Minibinder design against an Actinomadura barstar domain-containing protein

The target was a barstar (barnase inhibitor) domain-containing protein from Actinomadura, and the sequence used may represent one domain of it.

Target sequence: MTSLPPWLTVTSDPAPAVVDGHACRTRAAFFREAARALKFPAHFGQNWDAFLDCLRDLDRPALIVVHADELLADEDPRQLAILFEILSEEELPTTLTASPGKLPTLHARLTAVLH

Starting minibinder sequence: SEEEGLSEEARELLAHLRRAREAMQEGDYDRAERLVRELAGEFPEEAAAMLEIIEAARRDPDNLEGYIVKFRFVRNRLLKSPRGREIMRGVRRQ

Here is the predicted structure of the unmutated complex.
């Protein structure tokens, strides 16, 4: 087999976990959806310290958030800041998507929590 | 319970770090600072970073969970430092 066409990627990496910001507007909802998508064990403690523990046990995890403008949008902005600090320190590959009309909202939220 | 494979020094270091985190979680920032200062001899940079985190938590307790996460990242850096790795592996110096 020669080179692959540019539209096709073959990898041994696990597929990214996908969560929907529509379903993750609160902290509790985010922990539930993340645990499902990332396949956390049933004893996951539903707090940020436990979230970090579970992430560190995964093999090359990656995350995609759709409707990311809504992620933790019903929480104090410090909750989103905690999430991003964890993702940054763990260097967890993360892709945030939102409709074009929501991109200004998403960028404003990112600017507020990324400093 | 028994912690096989860990030296007395490694168990003492882990217990010390746990007590400092627990003091922060309880809002006992003075005790957390005292415990962290005991690490400054062998881990001066990490102890300084931990003290800054404890002071930030004192001034902004509504975000304590965020400061606990930051503290944990410094703890991990401490355990991965050359001296921390020596202690955790139980390697005796020649």
């Amino acid at each position: 087999m020669t080179s692959l066409p540019p539209w096709l990627t073959v990898t041994s990496d696990p597929a990214p976990a996908v969560v929907d910001g529509h379903a993750c507007r609160t902290r509790a909802a985010f922990f539930r959806e993340a645990a499902r998508a990332l396949k956390f064990p049933a004893h996951f403690g539903q707090n940020w310290d436990a979230f970090l523990d579970c992430l560190r046990d995964l093999d090359r995890p990656a995350l995609i958030v759709v409707h990311a403008d809504e992620l933790l949008a019903d929480e104090d902005p410090r909750q989103l800041a905690i999430l991003f600090e964890i993702l940054s320190e763990e260097e967890l590959p993360t892709t945030l998507t939102a409709s074009p009309g929501k991109l200004p909202t998403l960028h404003a939220r990112l600017t507020a929590v990324l400093h | 319970s028994e912690e096989e494979g860990l030296s007395e020094e490694a168990r003492e270091l882990l217990a010390h770090l746990r007590r400092a985190r627990e003091a922060m979680q309880e809002g006992d920032y003075d005790r957390a600072e005292r415990l962290v200062r005991e690490l400054a001899g062998e881990f001066p940079e990490e102890a300084a970073a931990m003290l800054e985190i404890i002071e930030a938590a004192r001034r902004d307790p509504d975000n304590l969970e965020g400061y606990i996460v930051k503290f944990r990242f410094v703890r991990n850096r401490l355990l991965k430092s050359p001296r921390g790795r020596e202690i955790m592996r139980g390697v005796r110096r020649q």

All structures and effects described here came from computation, and none was measured in an experiment.

The first variant carried the binder replacement R72A, which was expected to help. In the binder's fourth helix, R72 had formed salt bridges with target D49 and D53, hydrogen bonded to the D49 backbone and rested against L52, but it also lay near the positive target R56. Alanine only grazed D49 and L52. Elsewhere, binder R75 paired with D53, V69 settled against target W48 and E65 hydrogen bonded to target Q79, while binder D60 lost target R78 and E65 lost the W48 backbone. Relief of repulsion and this rearrangement may have outweighed the lost bonds. The variant became the parent sequence, the best design so far and the basis for further replacements.

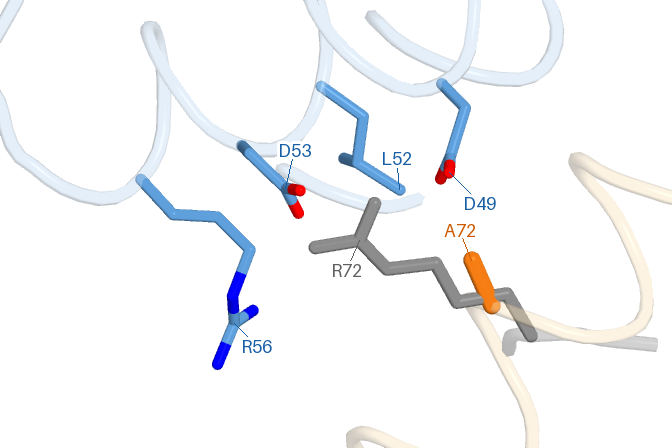
R72A near target D49, L52, D53 and R56, with the old side chain in gray, the new one in orange and target residues in blue. Only one of the repeated predictions is pictured each time, with dashes for its possible hydrogen bonds; the text counts only contacts that most of the models share.

F73H, one position along, was expected to hurt badly. Binder F73 had lain against target L52, I86, E85 and E89, whereas the histidine variant could not be placed on the target with confidence. A smaller, more polar ring probably suited the leucine and isoleucine poorly. The parent sequence was kept.

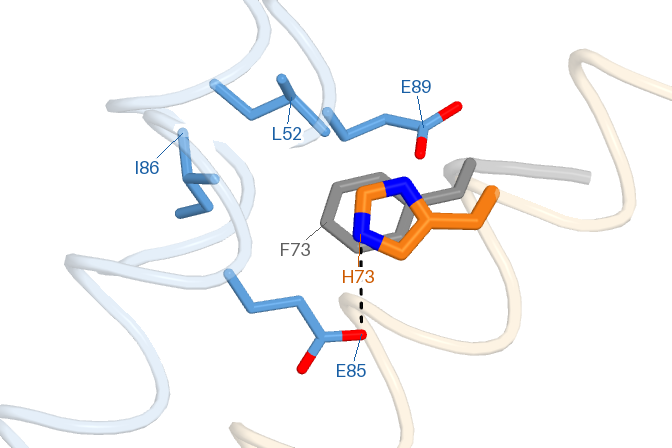
F73H with target L52, E85, I86 and E89.

Together, N63F and A72L were also expected to hurt greatly and were dropped. In a binder loop, F63 packed against target R78 and I82, where asparagine had only brushed R78, and L72 pressed more closely on target D49 and L52. Binder D60 and E65 returned to their starting interactions. The added contacts did not explain the loss, although setting greasy side chains against charged ones may carry a cost.

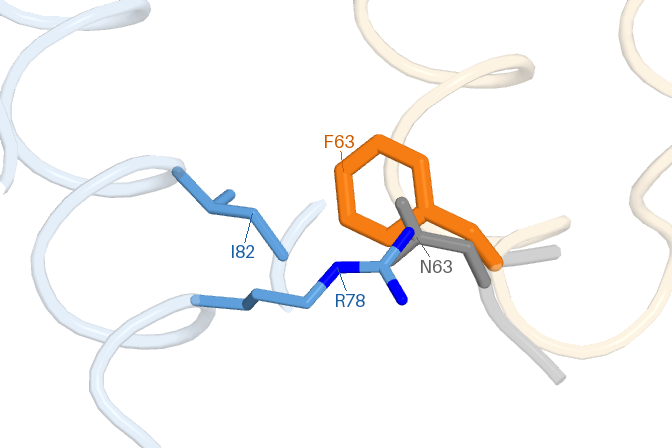
N63F beside target R78 and I82.

M50L, in the binder's third helix, was expected to make no real difference. Neither methionine nor leucine touched the target consistently, so this conservative replacement had little to alter at the interface. M50 stayed.

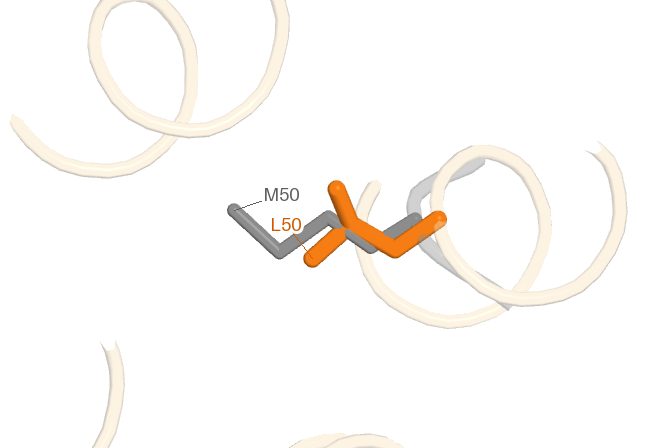
M50L, with no target residue near enough to be drawn.

The pair Q25R and K70R was expected to help. In the binder's first helix, Q25 had had no lasting target contact, whereas R25 formed a salt bridge with target D49. In the fourth helix, R70 maintained the bridge that lysine had made with target E85. Extra positive charge beside an acidic patch was a plausible reason, though the two contributions could not be separated. Both replacements entered the parent sequence.

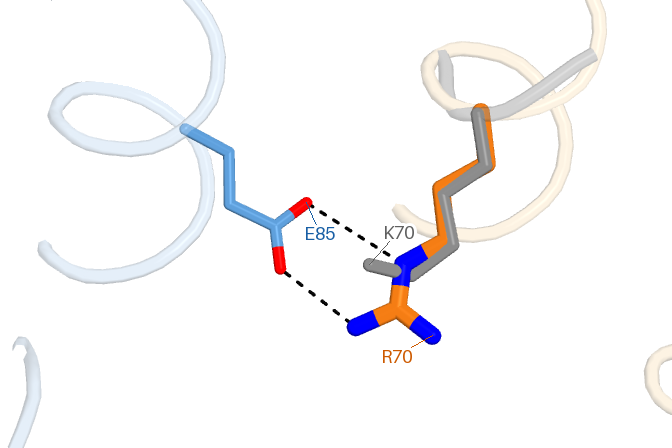
K70R next to target E85.

Combining N63E with R70N was expected to hurt. Binder E63 continued to lean on target R78 and added a salt bridge to it, but the short, neutral N70 hardly reached target E85. The new charge pair in the loop apparently did not make up for the one lost from the helix, and neither replacement was retained.

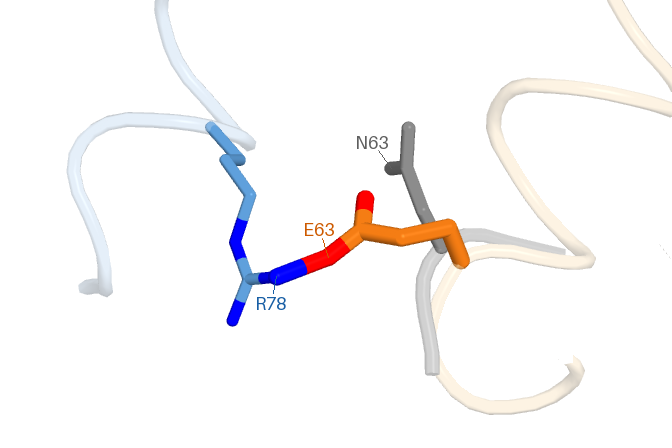
N63E next to target R78.

R21T with R75H was likewise expected to hurt. From the binder's first helix, R21 had bridged target D49 and D53, while R75 had bridged D53 from the fourth. Threonine made only glancing contact with D49, and histidine held no target partner. Shorter, largely uncharged side chains probably served these aspartates less well, so both arginines remained.

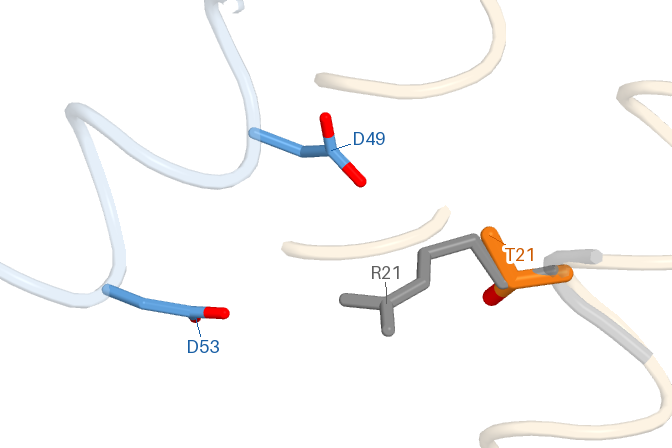
R21T near target D49 and D53.

A variant with R25E and R75Q was expected to hurt severely and was set aside. Binder E25 put a negative charge beside target D49, turning attraction into likely repulsion, and Q75 gave up the bridge to target D53. An unfavorable approach of binder K80 to target R56 disappeared, but that seemed small compensation for the changes at both aspartates.

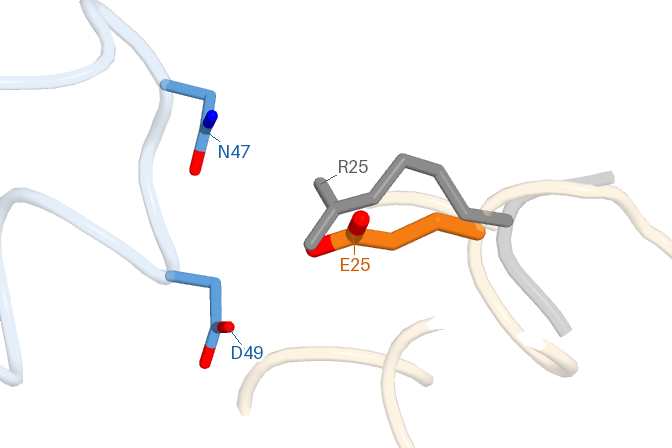
R25E with target N47 and D49.

On its own, R75F was expected to hurt. The phenylalanine found no stable contact in place of the salt bridge to target D53, although binder K80 again ceased to crowd target R56. This single replacement suggested that the arginine mattered in its own right, in keeping with the earlier histidine and glutamine variants. R75 was kept.

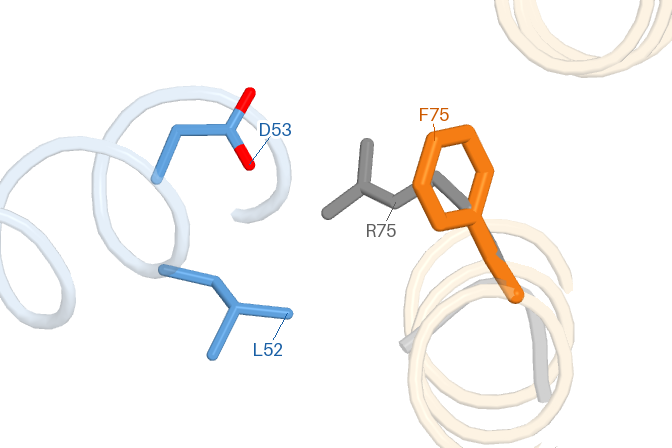
R75F near target L52 and D53.

The charge reversal K80E, further along the fourth helix, was expected to help. Binder K80 had sat close to the similarly charged target R56, and glutamate formed a salt bridge with it instead. One replacement thus appeared both to remove a repulsion and to add an attraction. E80 joined A72, R25 and R70 in the parent sequence.

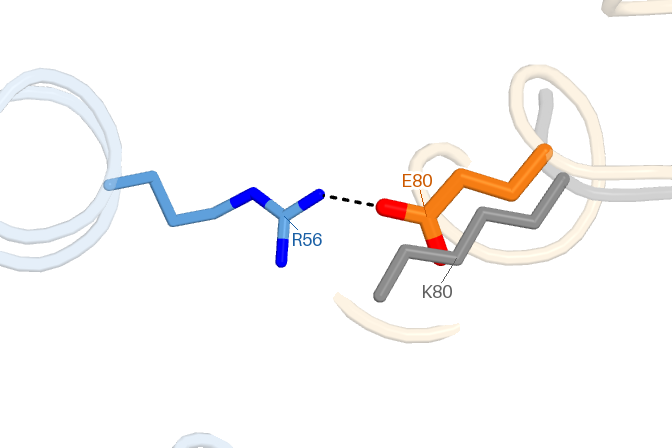
K80E beside target R56.

Made together, R25L and F73W were expected to hurt. Binder L25 lost the bridge to target D49 and gained nothing in return. W73 preserved the packing against target L52, E85, I86 and E89 and added a hydrogen bond to E90. The missing bridge was the more visible cause, but a cost from the bulkier ring could not be excluded. Neither was carried forward.

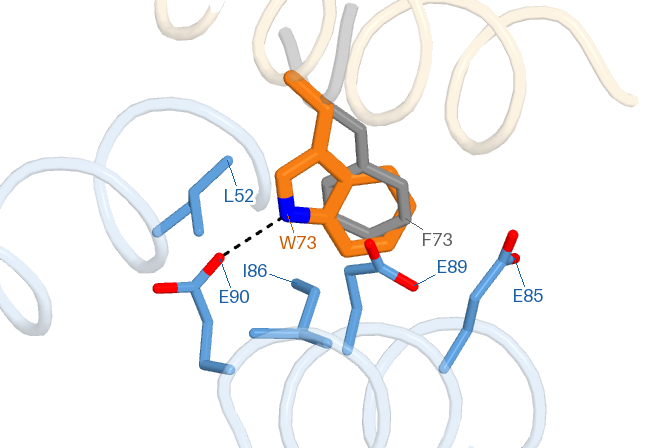
F73W among target L52, E85, I86, E89 and E90.

V69A plus F73K was expected to hurt heavily. Binder V69 had nestled against target W48, I82 and I86, one helical turn from F73, and with both replaced the predicted binding arrangement was unreliable. Shrinking one hydrophobic side chain and putting a charge in place of the other probably undermined the nonpolar center of the interface. The parent sequence stood.

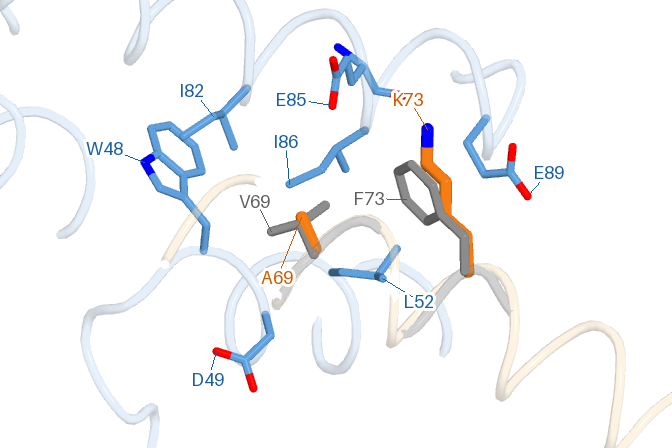
F73K and V69A laid onto the earlier design's pose, with target W48, D49, L52, I82, E85, I86 and E89.

Pairing R25E with R70K was expected to hurt. This time binder E25 had no regular target contact, while K70 still bridged target E85. Binder R75 picked up a bridge to target D49, and binder E2 no longer lay near the like-charged target D57. These shifts may have softened the loss of R25, but the variant was not adopted.

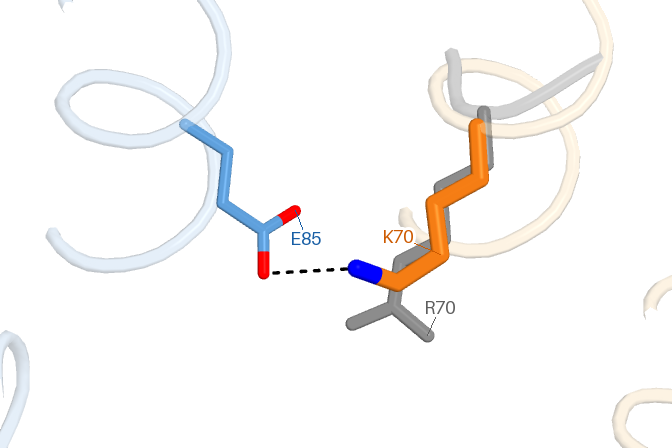
R70K beside target E85.

The loop replacement N63S was expected neither to help nor to hurt appreciably. Serine kept the hydrogen bond that binder N63 now made with target R78, though not its packing, and binder E2 again moved clear of target D57. A small polar side chain seemed sufficient here, and N63 was left in place.

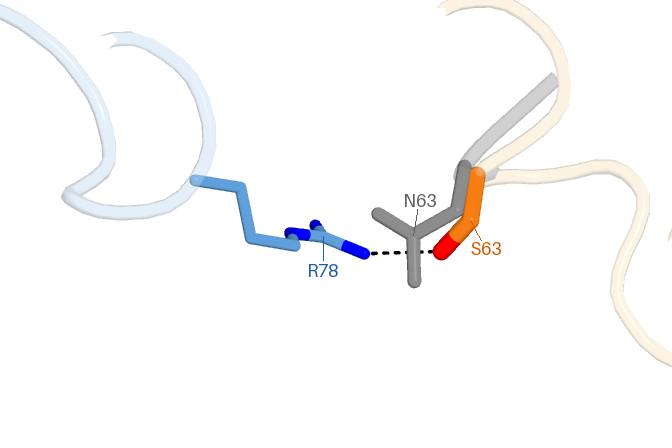
N63S beside target R78.

Tried on the updated parent sequence, F73H was again expected to hurt badly. The variant could now be positioned on the target, and binder H73 touched target L52, E85 and E89 but not I86. This supported the idea that phenylalanine supplied hydrophobic coverage that histidine could not, and F73 stayed.

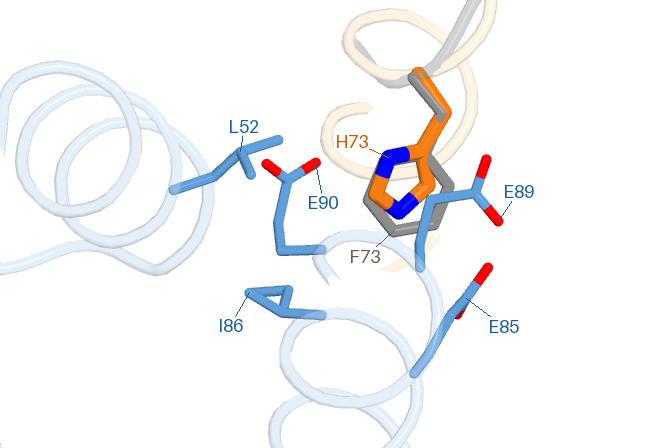
F73H with target L52, E85, I86, E89 and E90.

The combination of A72S and F73Y was expected to hurt a great deal and was discarded. Binder S72 only skimmed target D49 and L52, and binder R21 added packing against D49. Y73 kept L52 and E89 and both touched and hydrogen bonded to target E90, but it let go of E85 and I86. The hydroxyl may have drawn the ring away from the hydrophobic surface, though the serine's share was unknown.

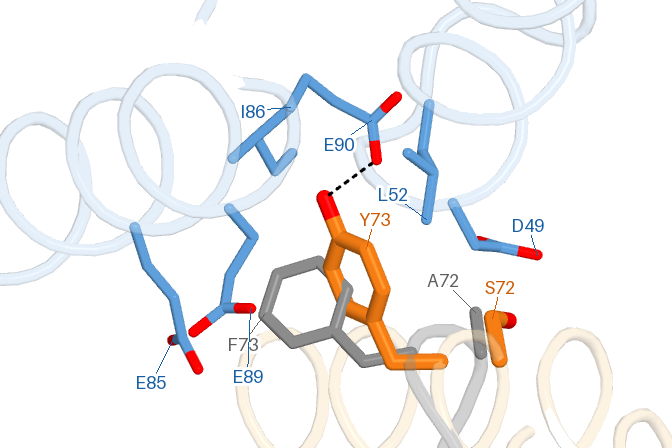
F73Y and A72S with target D49, L52, E85, I86, E89 and E90.

R21E alongside F73Y was also expected to hurt greatly. Tyrosine made the same trade of target E85 and I86 for E90, while binder E21 exchanged the bridges to target D49 and D53 for a like-charge approach to D49. Binder N76 also lost its packing on target R56. A restored bridge from binder D60 to target R78 and the separation of binder E2 from target D57 evidently did not compensate. Both replacements were dropped.

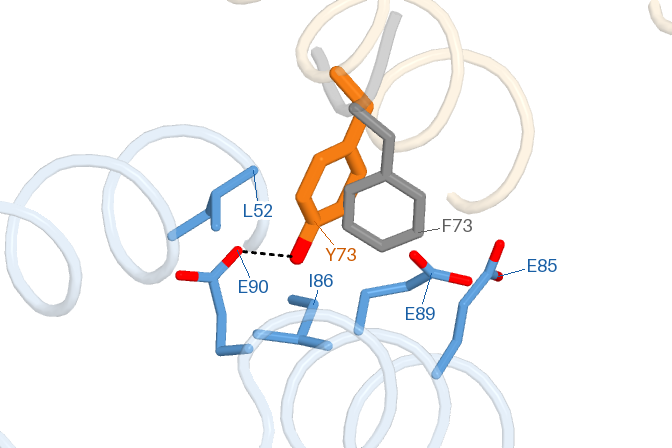
F73Y near target L52, E85, I86, E89 and E90.

Restoring two starting residues with R25Q and R70K was expected to hurt. Binder Q25 lost the bridge to target D49, which binder R75 took up, and K70 remained paired with target E85. The result agreed with the earlier gain from the two arginines. The contacts pointed toward position 25, but again neither replacement was tested alone, and both arginines were kept.

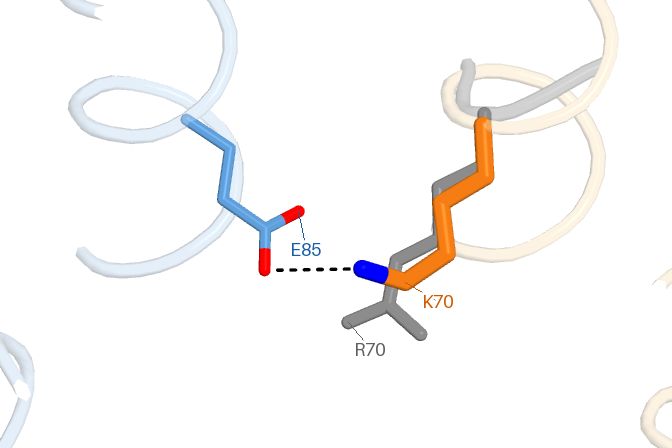
R70K with target E85.

A72W together with R75H was expected to hurt severely. The large binder W72 lay against target L52 and D53, H75 lost the bridge to D53, and binder R21 lost its bridge to target D49. Binder E2 moved away from target D57, to no apparent benefit. Tryptophan may have crowded the acidic patch just as an arginine serving it was removed. The parent sequence was unchanged.

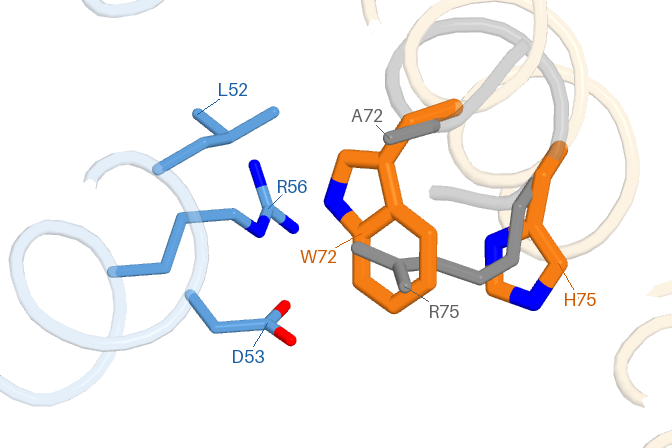
A72W and R75H near target L52, D53 and R56.

The best design overall carried Q25R, K70R, R72A and K80E. It was predicted to bind far better than the starting design, with a confidently modelled interface.

Final minibinder sequence: SEEEGLSEEARELLAHLRRAREAMREGDYDRAERLVRELAGEFPEEAAAMLEIIEAARRDPDNLEGYIVRFAFVRNRLLESPRGREIMRGVRRQ

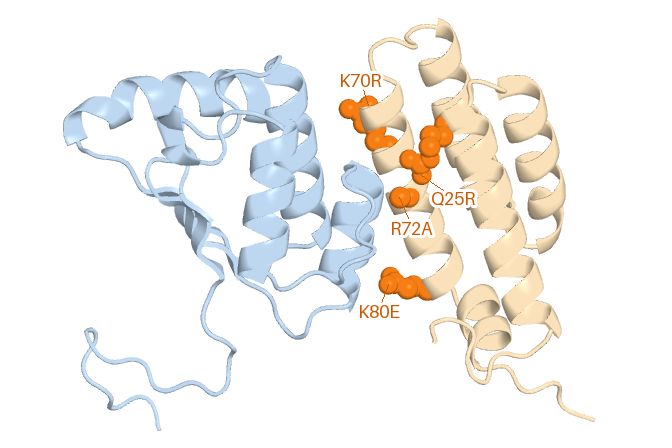
The whole final complex, with the target in pale blue, the binder in pale orange and the side chains that differ from the start as orange spheres.

The predictions favored a hydrophobic center supplied by the binder's fourth helix, with V69 against target W48, I82 and I86, and F73 against L52, I86, E85 and E89. Histidine at 73 was strongly disfavored. Variants with tyrosine, lysine or tryptophan there, or alanine at 69, also fared worse, although each carried a second replacement. Alanine was preferred to arginine at 72, and neither leucine nor tryptophan there appeared in an improved variant.

Around that center, the predictions favored complementary charges: binder R21, R25 and R75 at target D49 and D53, a positive side chain at 70 for target E85, and glutamate at 80 for target R56. Binder E65 bridged target R27 and packed against W48 but was never varied. Position 63 accepted asparagine or serine beside target R78, and position 50 accepted methionine or leucine. The changes to avoid, by these predictions, were neutral or acidic side chains facing the two aspartates, positive charge beside R56, and extra bulk or hydrogen bonds that came at the expense of I86 packing or the surrounding salt bridges.